Designing a minibinder against a YhaV family toxin

The target is a bacterial YhaV family toxin from a type II toxin-antitoxin system.

Target sequence: MTGLRHRSSAPDNPREPPARNGWKLYQWRAFGQLFADLIREVEQLEPADPRNFQSHRSTKRLAAIYRLITEIIPANPNSPEFRQGNTLGRENRHWFSAGFYERYRLFFRFRSDTRVIVYAWVNDDDTLRARGARSDAYAVFQRMLEAGAPPGDWDELLAQSEGLELPGE

Starting binder: MDIIEMFKAEYKEFQKERKELLKEFKELYKKGDKASKKEFKKLFKRYNKFLRDFDKFLKKYVKLLANEQ

Folding the sequences together gives this model.
Amino acid sequence: MTGLRHRSSAPDNPREPPARNGWKLYQWRAFGQLFADLIREVEQLEPADPRNFQSHRSTKRLAAIYRLITEIIPANPNSPEFRQGNTLGRENRHWFSAGFYERYRLFFRFRSDTRVIVYAWVNDDDTLRARGARSDAYAVFQRMLEAGAPPGDWDELLAQSEGLELPGE
Amino acid sequence: MDIIEMFKAEYKEFQKERKELLKEFKELYKKGDKASKKEFKKLFKRYNKFLRDFDKFLKKYVKLLANEQ
């Protein structure tokens, strides 16, 4: 053994996921990127505007997503409120969604046999306003699924995922 | 060529590169004590660059799909 392995970066030894309510929490690349970008934005807001940063819309979005992924969804990922039916197409009923602030949607999958949750994507303001008109997050995610990203196969999805990266952890 | 077909073509190349990197990690782990820290650092740098490139690719295509509306 040449030394300790780097668990969080290795493709065959991914970062250890945090656990909440017995669920192991993972992030797929697109979710992880958007979440990390939002965390960095909020971290820059505090020194730039210490008196008002907590009321900033980006800070509120981060707080809402954080509660969803660490508390609300892990409490019961199979809750009927997360079921989207056929909105993403008949073959995609195993995808779940959670809404916040009216037009934001967070998409996830889970497996009860291994107690794993994978957070795949959440829309942002840039996606909503890219054409000067509002886009339906379900319509965008359905097109992503048609493209094969995230992959429909569970093992491939998990292989493209890593342990959820929470702020301050 | 439509957005989905362009996505699939580039995605296939990323998946090919990912598989190549995985093979190199497995070979380095098989070396055990013979693998140097420098070899591990070099391979991790290549893998982290791959991840950054893949993230940029996904961000580009998510934005393009959103603009289809």

Every structure and every effect on binding described here is predicted by computation, not measured.

1. What do the binder replacements L58->T and N67->Y do to the starting design? The calculation strongly disfavors them, so the start remains the incumbent. In the binder's second helix, L58 rests against target W28, while N67 only grazes target A130. The new design cannot be placed reliably on the target. Losing leucine's nonpolar contact is a plausible cause, but the two replacements are not separated.

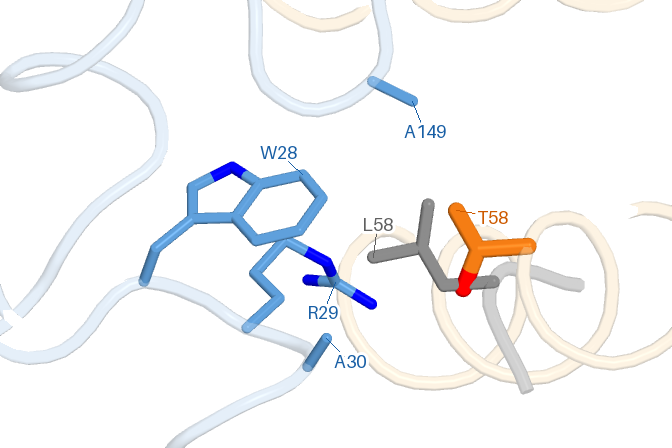
Binder L58->T near target W28, R29, A30 and A149, with the old side chain gray, the new one orange and target residues blue. The close-ups each come from a single predicted structure, whose polar contacts are dashed; the text goes by what most predictions agree on, which may be fewer bonds.

2. How does Y61->M, in the second helix, fare? This design is predicted to bind far better and becomes the incumbent. Y61 has no lasting contact, whereas methionine lies against target M144 and A149. A flexible, nonpolar chain probably fits this hydrophobic patch better than a rigid ring. Elsewhere, binder D55 and Q69 gain contacts, while F7 loses packing and Q15 loses a hydrogen bond.

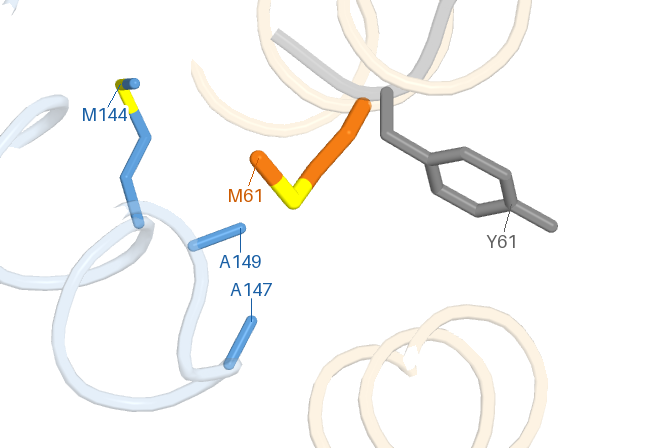
Binder Y61->M with target M144, A147 and A149.

3. What follows from pairing Y11->A with K59->W? Predicted binding is about the same, and the incumbent stays. In the first helix, alanine gives up Y11's packing against target G148 and A149 and its hydrogen bonds to target E156 and Q160. Tryptophan gives up K59's salt bridge with target D37. These interactions seem dispensable, although a new contact between binder L22 and target D12 may compensate.

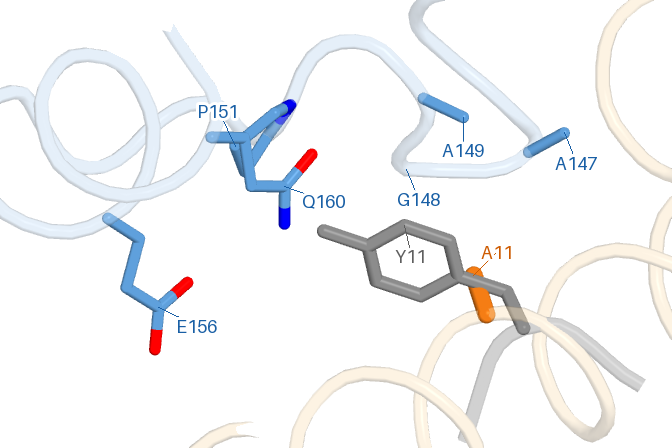
Binder Y11->A with target A147, G148, A149, E156 and Q160.

4. Does Y29->T, in the first helix, change anything? It is predicted to bind worse and is dropped. Y29 only brushes target A10, and threonine makes no steady contact. So small a difference does not explain the result.

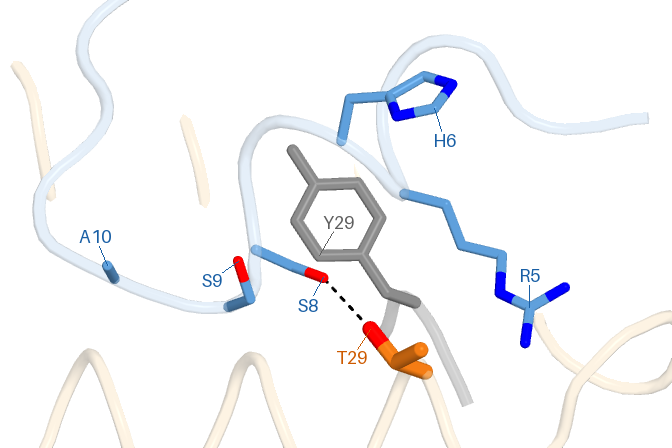
Binder Y29->T with target R5, H6, S8, S9 and A10.

5. What happens with L22->V, F40->L and L51->Q together? The calculation has no clear preference, so the incumbent holds. Binder position 22 still meets target P11, position 51 still meets target R29, and position 40 has no steady contact either way. These sites appear to tolerate some change in size or polarity.

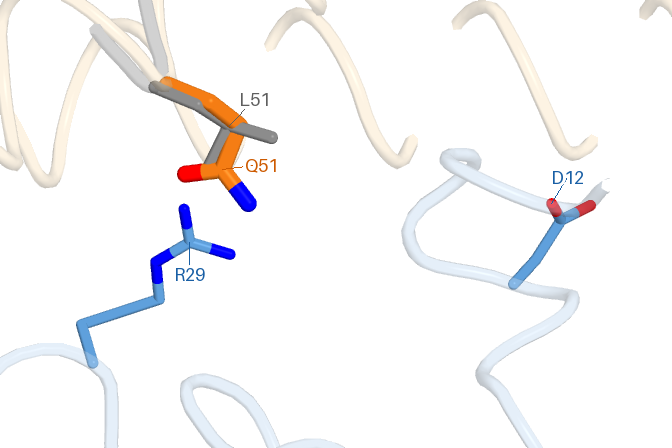
Binder L51->Q with target D12 and R29.

6. What is the effect of L58->Q alone? The design is predicted to bind far worse and is set aside. Leucine sits against target W28, R29 and A30. Glutamine keeps W28 and A30 but loses R29, and binder M61 parts from target A149. A polar amide is probably costly to bury here, which also fits the result with threonine in design 1.

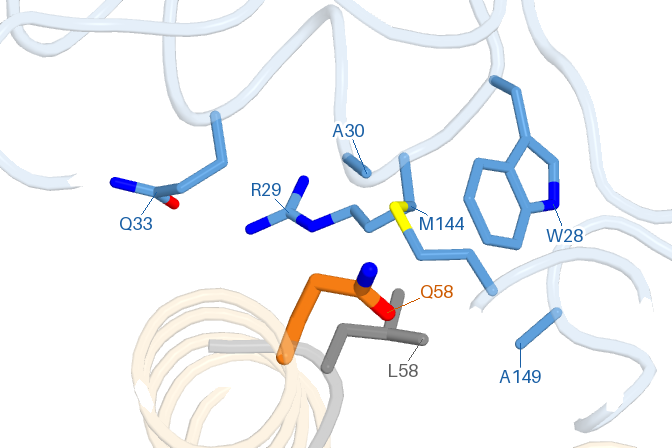
Binder L58->Q with target W28, R29, A30 and A149.

7. How do K8->E, K59->L and A66->S compare with the incumbent? They are strongly disfavored, and none is kept. Binder position 8 still touches target A147 despite its reversed charge. Leucine loses K59's contacts with target Q33 and D37, and serine only skims target T127, where alanine packs. Design 3 loses the same salt bridge at no net cost, which casts suspicion on the other two replacements without isolating either.

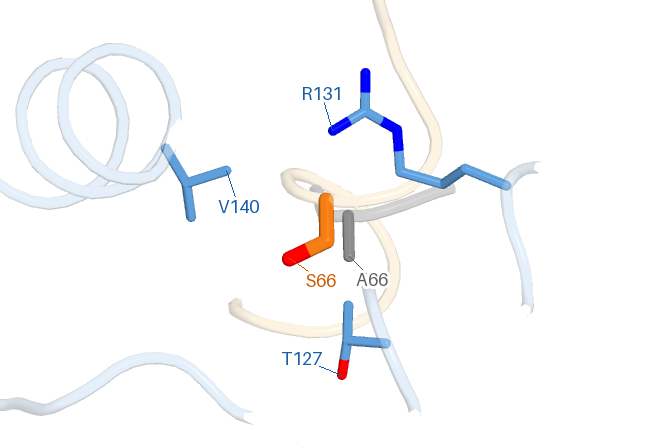
Binder A66->S with target T127, R131 and V140.

8. What about Q69->R, at the binder's C-terminus? Predicted binding is essentially unchanged, and the incumbent remains. Glutamine touches target A139, while arginine finds no steady partner, so this terminal contact seems to contribute little.

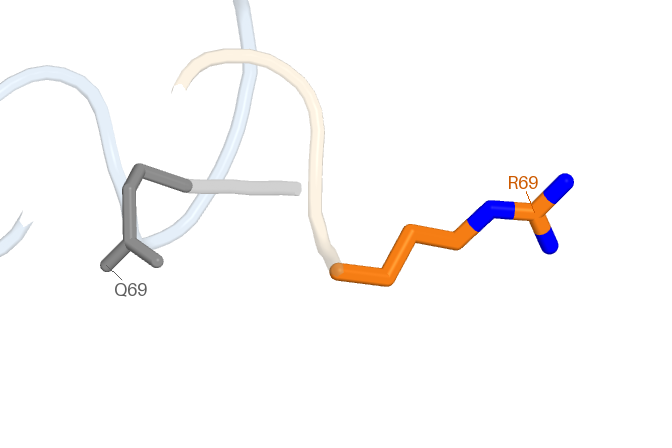
Binder Q69->R, with the old binder laid onto the new pose and no target residue near enough to draw.

9. Where do Y29->D, L65->T and E68->A lead? The calculation heavily disfavors this design, and it is discarded. In the incumbent, Y29 grazes target A10, L65 lies against target R143 and M144, and E68 forms a salt bridge with that arginine. No dependable bound arrangement emerges for the variant. Losing L65's hydrophobic surface may matter, but a replacement at position 29 can be costly by itself.

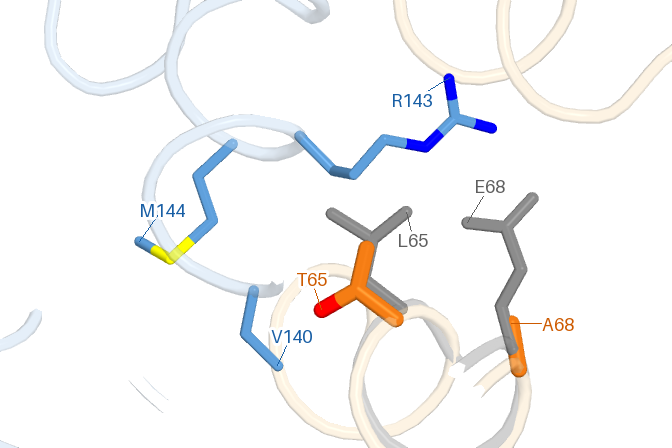
Binder L65->T and E68->A, laid onto the earlier design's pose beside target V140, R143 and M144.

10. How is Y11->W received? It is predicted to bind far worse, so tyrosine stays. Tryptophan touches target W28, A149, P151 and Q160, but loses the hydrogen bonds to target E156 and Q160. Alanine also loses those bonds in design 3 without a net penalty, so the bulk of the larger ring is the likelier problem.

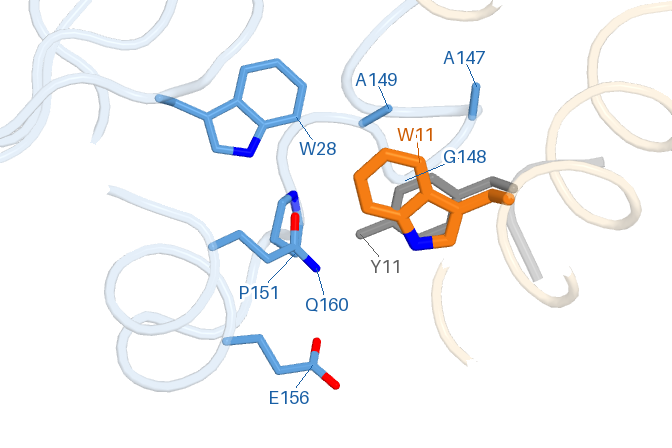
Binder Y11->W with target W28, A149, P151, E156 and Q160.

11. What comes of F7->T with A66->S? The pair is disfavored and is not carried forward. Threonine packs against target A147, which F7 hardly reaches. Serine again trades packing on target T127 for glancing contacts. Binder E68 loses its salt bridge to target R143, while the backbone of binder L65 gains a hydrogen bond there. Both designs with S66 are disfavored, which suggests a preference for alanine without proving it.

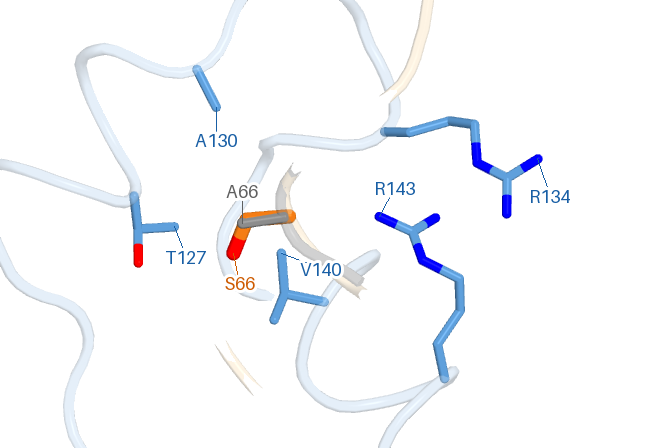
Binder A66->S with target T127, A130, R134, V140 and R143.

12. How do F44->R and V62->I, both in the second helix, fare? Together they are predicted to bind better, giving a new incumbent. F44 touches target S9, whereas arginine lies against target A10 and forms a salt bridge with target D12. Binder F25 and Y29 also gain contacts with D12. Isoleucine keeps valine's partners, target W121 and M144, and may fill that nonpolar site more fully. Either replacement could supply the gain.

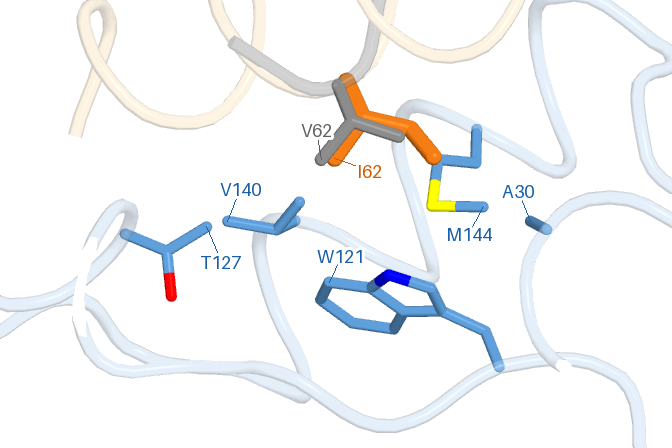
Binder V62->I with target A30, W121, T127, V140 and M144.

13. What do Y29->F, L51->F and E68->R bring? The result is predicted to bind far worse, leaving the incumbent in place. Without its hydroxyl, binder position 29 loses its packing on target D12 and its hydrogen bond to that residue's backbone. Position 51 still meets target R29. R68 puts a like charge near target R143 in place of a salt bridge. The changes at 29 and 68 are both plausible causes.

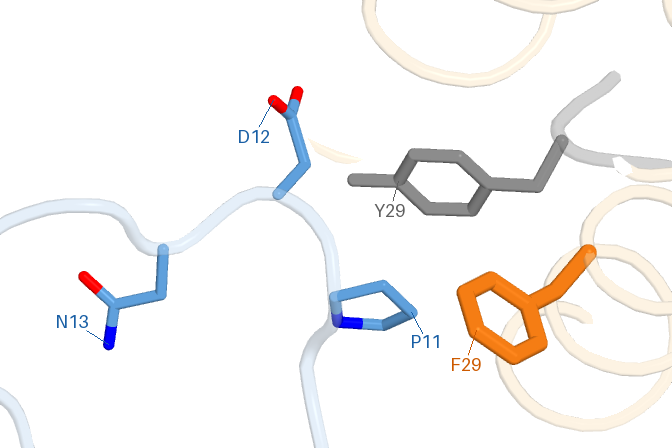
Binder Y29->F with target P11, D12 and N13.

14. Does L65->F, near the end of the second helix, make a difference? The calculation finds it about equal, so leucine stays. Phenylalanine keeps the contacts with target R143 and M144 and adds target A147. The site seems to accept a larger hydrophobic group without rewarding it.

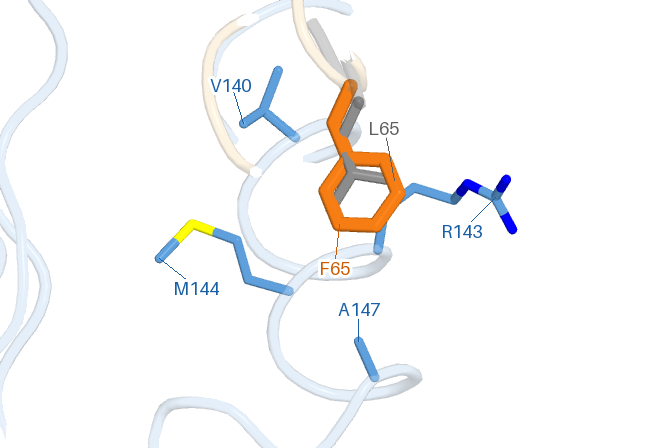
Binder L65->F with target V140, R143, M144 and A147.

15. What results from F54->Y with E68->L? This design is disfavored, and the incumbent stands. Tyrosine keeps F54's contact with target R29 and adds a hydrogen bond to target Q160. Leucine exchanges the salt bridge with target R143 for packing against it. Binder M61 also loses contact with target M144, which may outweigh the new bond.

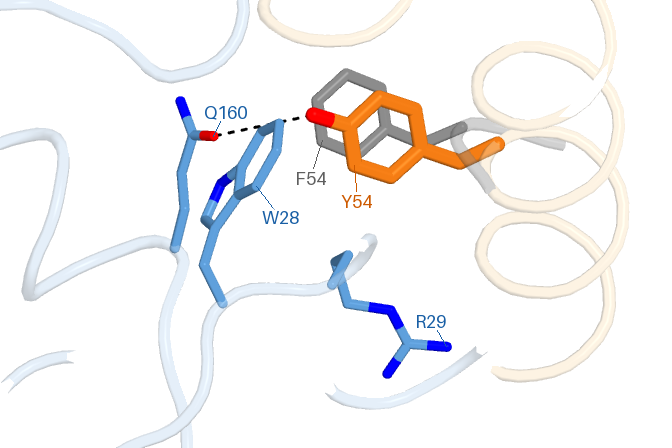
Binder F54->Y with target W28, R29 and Q160.

16. What happens when Y11->N, R18->L and E68->L are combined? The calculation favors this design, which becomes the incumbent. Asparagine trades tyrosine's contacts with target A149 and Q160 for a hydrogen bond to the backbone of target G148. R18's bond to the backbone of target A159 gives way to leucine packing against Q160, and L68 again rests on target R143 in place of the salt bridge. Binder K19 gains a salt bridge with target E156. Since L68 also appears in disfavored design 15, the first-helix replacements may be responsible, though none is isolated.

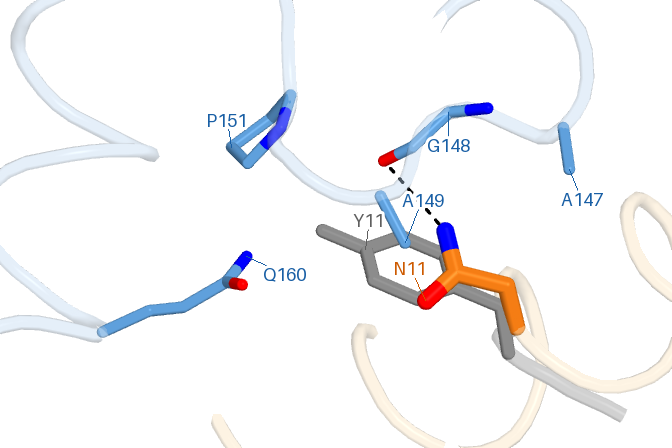
Binder Y11->N with target A147, G148, A149, P151 and Q160.

Design 16 is the best overall and is predicted to bind far better than the start, with a confidently modelled interface. It carries Y11->N, R18->L, F44->R, Y61->M, V62->I and E68->L.

Final binder: MDIIEMFKAENKEFQKELKELLKEFKELYKKGDKASKKEFKKLRKRYNKFLRDFDKFLKKMIKLLANLQ

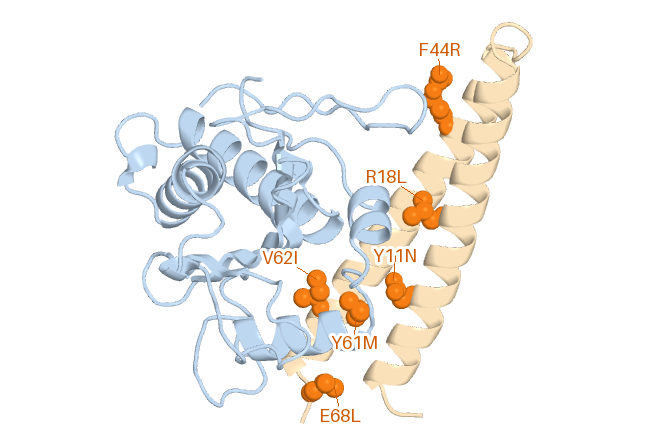
The whole final complex, with the target pale blue, the binder pale orange and side chains that differ from the start as orange spheres.

Against this target, the predictions favor a nonpolar face on the binder's second helix. The clearest evidence is for leucine at 58, against target W28 and R29, and methionine at 61, against target M144 and A149. Beside them, the favored design has isoleucine at 62 on target W121 and M144, and alanine at 66 on target T127. Position 65 takes leucine or phenylalanine against target R143 and M144.

Around this core, the predictions favor arginine at binder position 44 near target D12, asparagine at 11 by the backbone of target G148, and leucines at 18 and 68, each supported only in combination. They also favor keeping binder Y29, although it has no steady contact in the final model. They disfavor a polar side chain at 58, tyrosine at 61 and tryptophan at 11, and, less certainly, serine at 66, threonine at 65 and a positive charge at 68.